# A minibinder for a COQ10 START domain protein

The target was a coenzyme Q-binding protein COQ10 START domain-containing protein from Chloroflexota: MIDSTLTIHVDAPPERVFALVADVEQWPRHLPHYRWVRRLRAEGARRTLEMAAWRGLPGLRGRGYPVRWTAVVEPDPAAKVLRFTHIGGPTTGMAVEWRISADGHGAWVTLRHRFRARLPLLAPLYEWVVEHMFIEHIAGRTLRAFKRLAEAAGAEGGP

The starting design was an 88-residue minibinder: ERVTMTVTRNRDGSWTVTFRNRRRTLTKTIPKAFAPDQDYAIFYALLWLLRRLRRALRDGGSEAERRFLLNALIAMSRFPAEEKRRQQ

Predicted starting complex, target first:
Amino acid sequence: MIDSTLTIHVDAPPERVFALVADVEQWPRHLPHYRWVRRLRAEGARRTLEMAAWRGLPGLRGRGYPVRWTAVVEPDPAAKVLRFTHIGGPTTGMAVEWRISADGHGAWVTLRHRFRARLPLLAPLYEWVVEHMFIEHIAGRTLRAFKRLAEAAGAEGGP
Amino acid sequence: ERVTMTVTRNRDGSWTVTFRNRRRTLTKTIPKAFAPDQDYAIFYALLWLLRRLRRALRDGGSEAERRFLLNALIAMSRFPAEEKRRQQ
């Protein structure tokens, strides 16, 4: 089973950080590794989104390994929590939680992934691939990009 | 038949991944440019194995070849967990 947590500090108000992260349909505008996000359904604040990204790889064969998934996205603005549940694609059943908390002068962003593969013989290999080759790289890149974006908005002339 | 997997970093920084049983040996060398560390070498070897398995299924590869490739994937699933877990 995967239970992976990544944490980054962002020198921006937690409200600004949450607003940027929670606007998931705009991620492709801000995140070069996200190709597109499409809304499939909307039920109040709850969204069902199809999401596509590249996992950049060293070497050649185009731009990296393509990934695509479908997730139900549920924001909790009062708690500054954003939850994803994967309901389609290679990581169906994954639970993802973004938590933004105040740290005096900025915010801690915590990104947790939980996942269990349904492949009895190959589950450890599949989970290893998901954790080490995809979560660590895609989520880490996403966190660093939101840090830059949120901090640039506090300085003049953001991107 | 049980397949064993070995991973070797070559002097030039490339990686050789070998899958072996009594009847077959299958070897892939991954250049340093594609695999800066062991995790990338294992990942590229996995992608390469999956392509071979897909071809064997699509193009009517022998049952022995398909079984070897599946056992290589199983060997891969057992290989790296403890070596990788030396961080905090």
């Amino acid at each position: 089973m995967i239970d992976s947590t990544l944490t980054i500090h962002v020198d921006a108000p937690p409200e600004r950080v949450f607003a940027l992260v929670a606007d998931v349909e705009q991620w492709p505008r801000h995140l070069p590794h996200y190709r597109w996000v499409r809304r499939l359904r909307a039920e109040g604040a709850r969204r069902t989104l199809e999401m596509a990204a590249w996992r950049g790889l060293p070497g050649l064969r185009g731009r990296g390994y393509p990934v695509r998934w479908t997730a139900v996205v549920e924001p909790d603005p009062a708690a500054k929590v954003l939850r994803f549940t994967h309901i389609g694609g290679p990581t169906t059943g994954m639970a993802v939680e973004w938590r933004i908390s105040a740290d005096g002068h900025g915010a801690w962003v915590t990104l947790r992934h939980r996942f269990r593969a349904r492949l009895p013989l190959l589950a450890p290999l599949y989970e290893w691939v998901v954790e080490h080759m995809f979560i660590e790289h895609i989520a880490g890149r996403t966190l660093r990009a939101f840090k830059r974006l949120a901090e640039a908005a506090g300085a003049e002339g953001g991107p | 038949e049980r397949v064993t997997m070995t991973v070797t970093r070559n002097r030039d920084g490339s990686w050789t991944v070998t899958f072996r049983n009594r009847r077959r040996t299958l070897t892939k060398t991954i250049p340093k440019a594609f695999a800066p560390d062991q995790d990338y070498a294992i990942f590229y070897a996995l992608l390469w194995l999956l392509r071979r398995l897909r071809r064997a299924l699509r193009d009517g590869g022998s049952e022995a070849e398909r079984r070897f490739l599946l056992n290589a994937l199983i060997a891969m699933s057992r290989f790296p967990a403890e070596e990788k877990r030396r961080q905090q």

The site had two parts. One was a largely hydrophobic helical surface that included the target's L122, L125, W128, V129, M133 and F134. The other was its L57–L60 loop, with R55 on a strand nearby. The binder met the target loop with a loop of its own and with part of helix 1, while helices 1 and 2 together covered the helical surface.

All structures and binding outcomes here were computed rather than measured. Each step made one or two substitutions in the parent sequence, the best design up to that point, and was judged against it.

## The binder loop beside the target's G59

The first step combined F34→D with Q38→P, and the variant was predicted to bind more weakly. The binder's F34 had rested against the target's G59, whereas Q38, in helix 1, had no consistent partner. The variant could not be placed reliably on the target. Proline may have disturbed the helix, since it lacks a backbone NH, but its effect could not be separated from that of the aspartate.

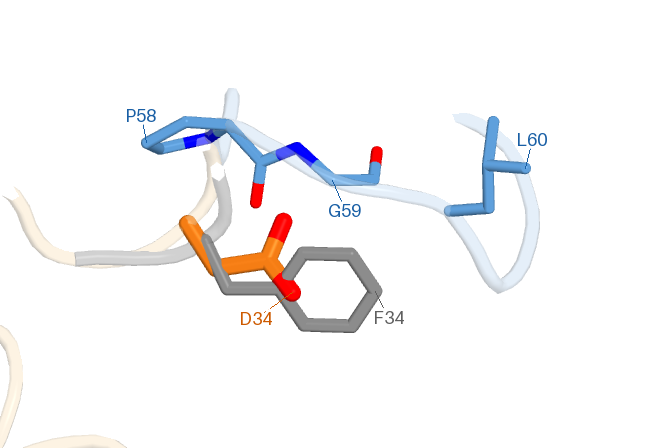
F34→D near the target's P58, G59 and L60, with the variant laid onto the parent's pose (old side chain gray, new one orange, target residues blue). In every panel, a dashed line is a polar contact in that particular model; the discussion ignores those that don't recur across predictions.

For F34→D paired with K84→R, predicted binding deteriorated sharply, again without a dependable model of the complex. The binder's K84, in helix 2, had made no lasting contact, and arginine kept its charge. Beyond the removal of the ring next to the target's G59, the contacts offered no explanation for so large a loss.

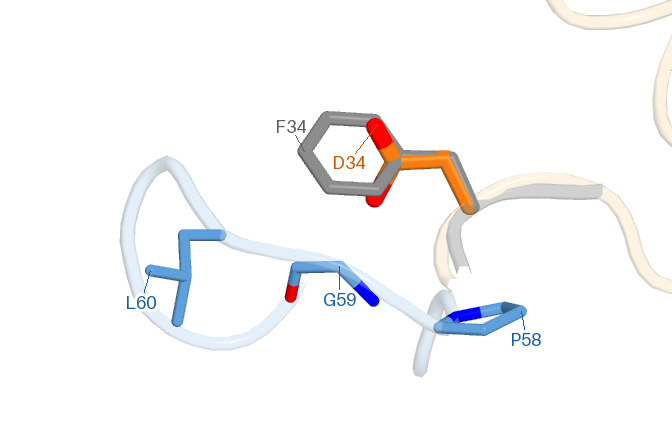
F34→D beside the target's P58, G59 and L60, with the variant superimposed on the parent's pose.

## The helical surface around the target's W128

According to the structural model, I42→N with L73→F greatly decreased binding. The binder's I42 had lain against the target's W128, and its L73 against the target's L122, but the variant had no well-defined placement. One substitution made a hydrophobic contact residue polar and the other added bulk, and either could have been responsible.

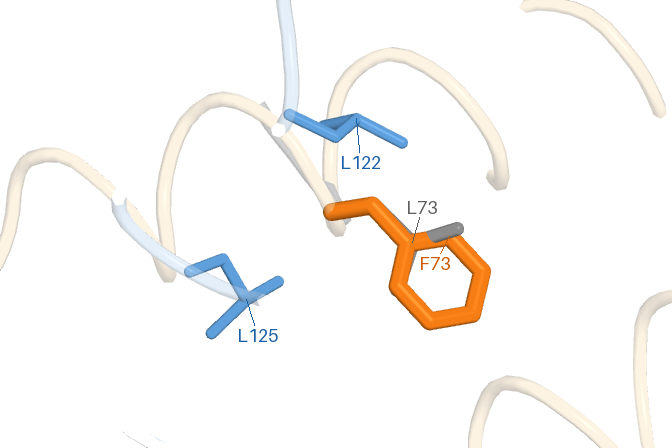
L73→F near the target's L122 and L125, with the variant overlaid on the parent's pose.

Next came F43→Q with L47→D, and the predicted consequence was a large loss. The binder's F43 had reached the target's L57, V129, M133 and F134, bridging the two parts of the site, while L47 had no regular partner there. No trustworthy complex emerged. An amide and a carboxylate are both costly to bury, so the pair may have spoiled the hydrophobic face of helix 1.

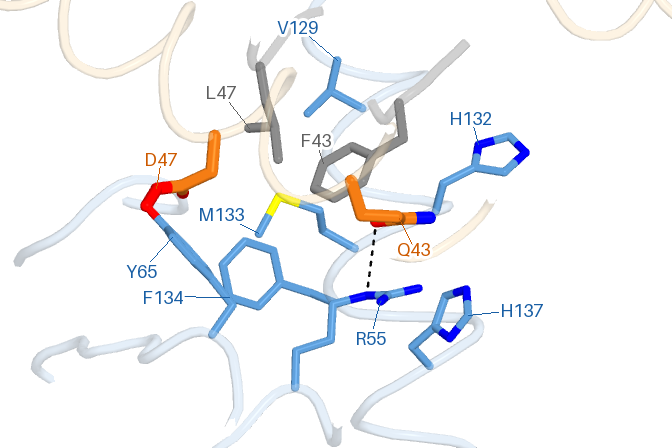
F43→Q and L47→D with the target's R55, Y65, V129, H132, M133, F134 and H137.

With I42→Q alone, computed binding came out far weaker than for the parent sequence, and the binder's position became uncertain. This step isolated the residue. Its isoleucine had offered a branched hydrocarbon surface to the indole of the target's W128, and a polar amide was apparently a poor replacement. That would also fit the earlier result with asparagine.

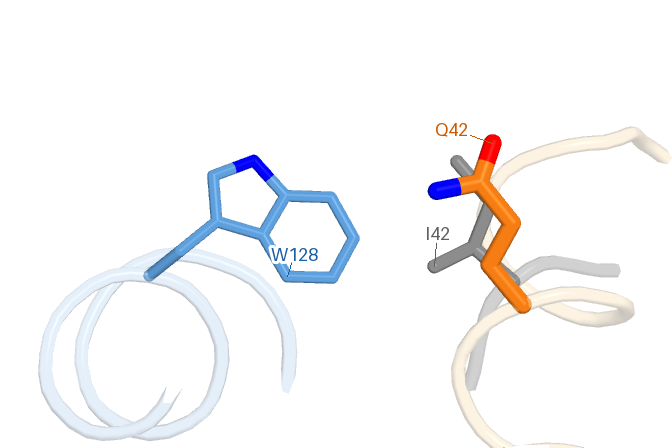
I42→Q and the target's W128.

All told, the variant carrying T29→V and D39→N was predicted to bind more strongly. Binder position 29, in strand 3, had no persistent target contact before or after, and position 39 stayed against the target's W128. Removing a charge beside the indole may have eased burial, or valine may have suited the strand better. The unchanged contacts could not settle this. Both substitutions entered the parent sequence.

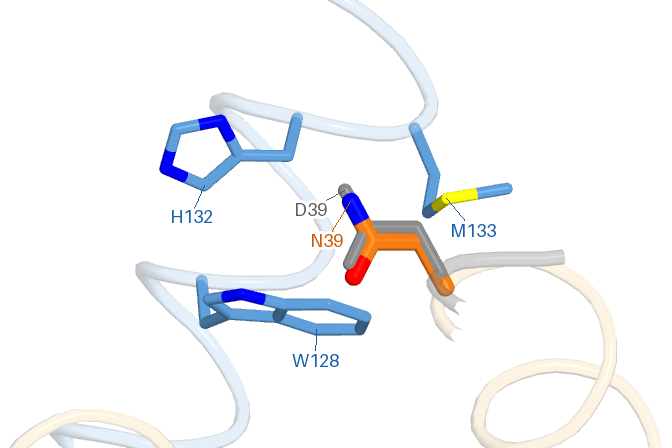
D39→N with the target's W128, H132 and M133.

## The target's R55–G59 edge

For A33→G with Y40→F, modelled binding declined. The backbone of the binder's A33 had formed a hydrogen bond with that of the target's G59, but glycine only grazed the target's P58 and G59. Phenylalanine at binder position 40 still met the target's R55, P58 and M133, though it lacked the tyrosine's hydrogen bond to R55. Either lost bond could have mattered, and glycine may also have loosened the binder loop.

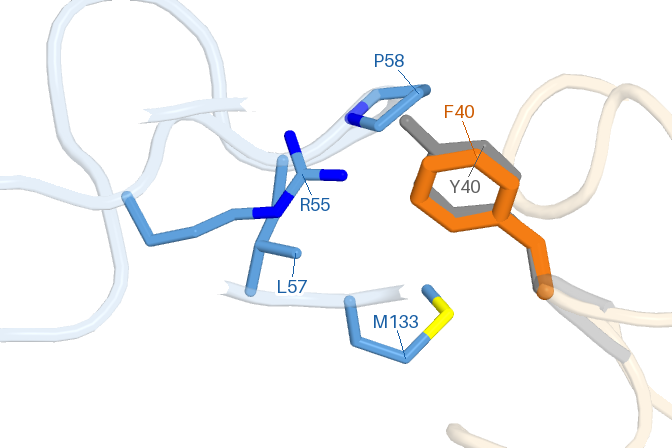
Y40→F among the target's R55, L57, P58 and M133.

In the model, F34→D with Y44→F left binding essentially unaffected. The binder's D34 only brushed the target's P58 and G59. Its F44 gave up the tyrosine's hydrogen bond to the target's P58 backbone and leaned on the target's L57 instead. That new hydrophobic contact may have offset the losses. Since aspartate at 34 was tolerated here, it could not simply be blamed for the first two results. The parent sequence was kept.

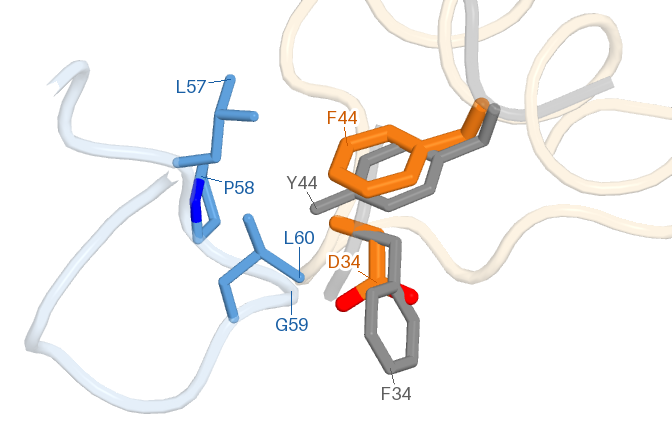
Y44→F and F34→D along the target's L57, P58, G59 and L60.

## Both binder helices and the target's L121–F134 stretch

The next substitution was P80→L, and its predicted effect was a large gain. In the binder's helix 2, proline had touched the target's W128, whereas leucine reached both L125 and W128. The binder's S77 also gained hydrogen bonds to the backbone of the target's L121 and L125, and its F43 shifted from the target's V129 to W128. Leucine probably filled the space better and, by restoring a backbone NH, may have let the helix settle closer. It was carried forward.

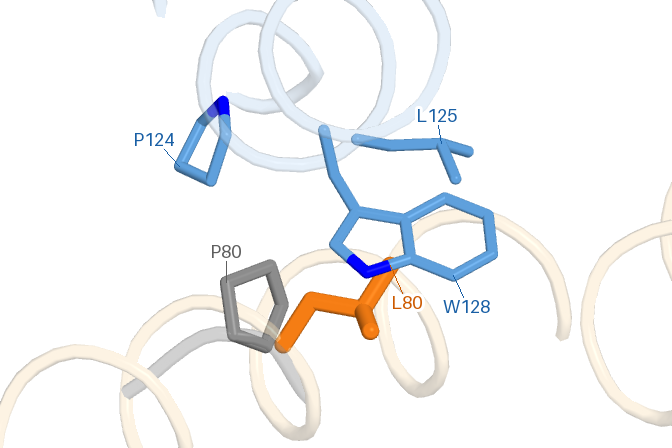
P80→L beside the target's P124, L125 and W128.

With F43→L, predicted binding came out about equal to that of the parent sequence. The binder's leucine kept the target's W128 and M133 but lost L57. A smaller hydrophobic residue therefore seemed sufficient here, and aromaticity dispensable, although the substitution was not adopted.

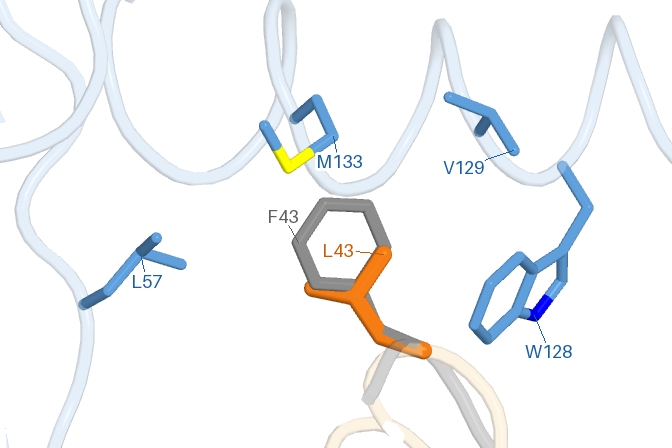
F43→L with the target's L57, W128, V129 and M133.

Overall, the variant with L46→I and L73→M was expected to bind much as its parent did. The binder's I46 retained the target's L125 and added W128. Its M73 rested on the target's L125, where leucine had by then only skimmed L122 and L125. These conservative exchanges added contact without an evident benefit, and neither was retained.

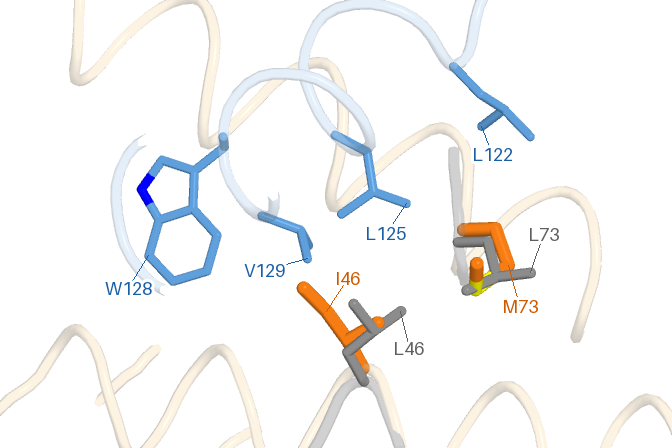
L46→I and L73→M near the target's L122, L125, W128 and V129.

For Q38→R with L46→A, computed binding improved. Binder position 38 still had no stable target partner, and A46 made only a glancing contact with the target's L125. The binder's F43 moved back from the target's W128 to V129. The smaller side chain may have let helix 1 seat differently, or arginine may have helped through charge or helix stability, so neither could take the credit alone. Both joined the parent sequence.

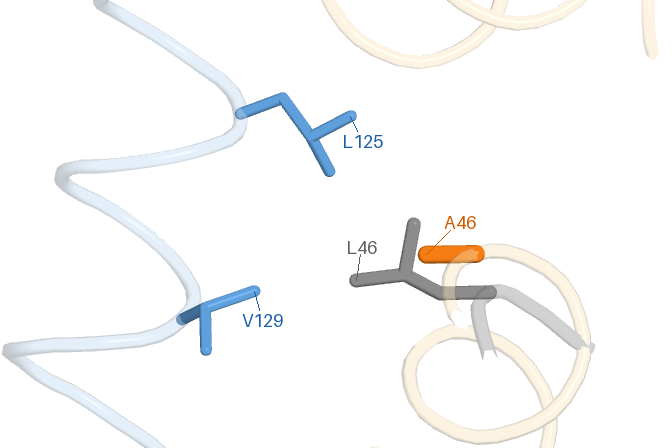
L46→A facing the target's L125 and V129.

The structural model indicated that N39→H with L80→F greatly reduced binding. The binder's H39 still met the target's W128, and its F80 still met L125 and W128, but its I42 lost contact with W128. Two new rings around the same indole may have crowded out the isoleucine, whose importance I42→Q had already suggested. The parent sequence stood.

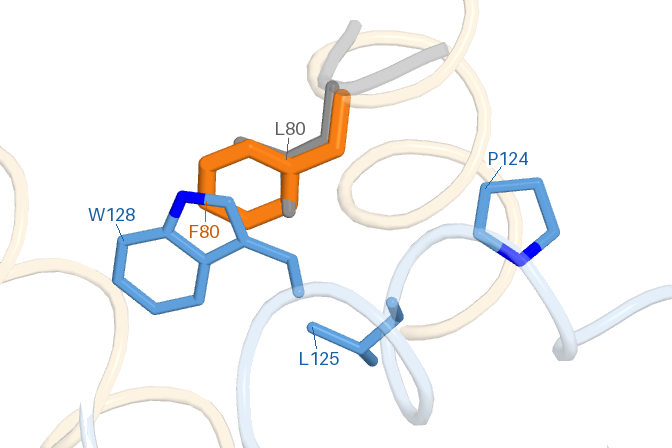
L80→F against the target's P124, L125 and W128.

A46→V with S77→W brought a large predicted loss. The binder's A46 had scarcely reached the target's L125, while its S77 had nestled against the target's L122 and L125 and hydrogen-bonded to the backbone of L121 and L125. The variant had no convincing bound arrangement. Tryptophan seemed the likelier cause, being very bulky for so close an approach, and position 46 had previously accommodated leucine and isoleucine. Neither substitution was tested alone, however.

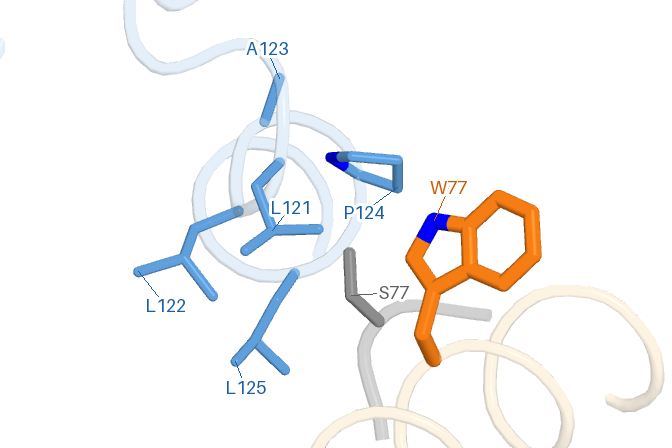
S77→W alongside the target's L121, L122, A123, P124 and L125.

With N39→L and F43→L, modelled binding came out weaker than for the parent sequence. The binder's L39 kept the target's W128 and added H132, and its L73 gained the target's L125. Its L43 held the target's V129 and M133 and picked up W128, but lost L57 and F134. Because F43→L had been neutral earlier, leucine at 39 was suspect, although the parent had since acquired A46 and might have depended more on the phenylalanine. Neither was kept.

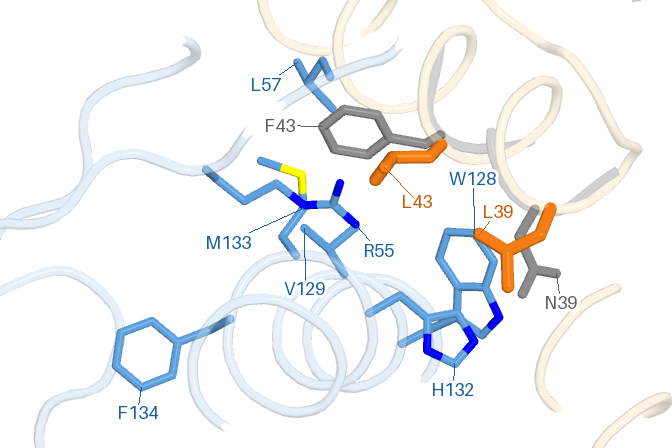
F43→L and N39→L with the target's R55, L57, W128, V129, H132, M133 and F134.

## The whole interface

The best design carried T29→V, Q38→R, D39→N, L46→A and P80→L: ERVTMTVTRNRDGSWTVTFRNRRRTLTKVIPKAFAPDRNYAIFYAALWLLRRLRRALRDGGSEAERRFLLNALIAMSRFLAEEKRRQQ

It was predicted to bind far better than the starting design, with a confidently modelled interface. At the periphery, the binder's I74 met the target's L121, its A81 met the target's P124, and its K84 hydrogen-bonded to the backbone of the target's M1.

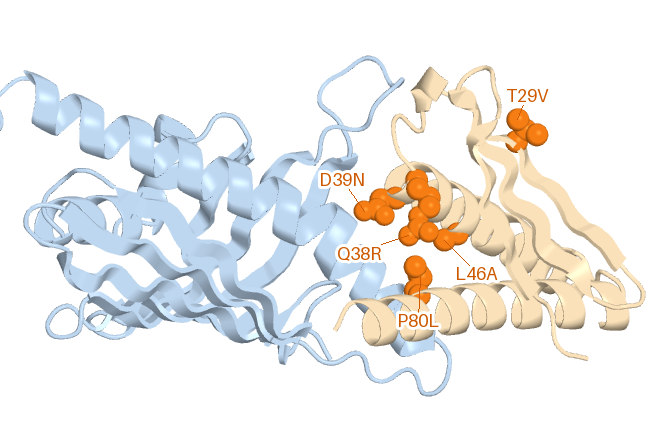
The final complex, with the target pale blue, the binder pale orange and side chains that differ from the start as orange spheres.

The predictions favored moderately sized hydrophobic side chains around the target's L125 and W128, with the clearest evidence for isoleucine at binder position 42 and leucine at 80. Position 43 was best kept hydrophobic, with phenylalanine spanning the target's loop and helix and leucine adequate in one setting. On evidence from paired substitutions, the models also preferred neutral asparagine at 39, alanine at 46 and a small hydrogen-bonding serine at 77. At the target's loop they favored keeping the binder's A33 and Y40, with the tyrosine bonded to the target's R55.

The changes to avoid, by these predictions, were polar residues at binder position 42 and, less certainly, at 43 and 47, proline within the contacting helices, and bulky rings at 39, 77 or 80. Extra contacts alone did not reliably improve predicted binding, which seemed to depend more on a close, uncrowded fit around the target's L125 and W128.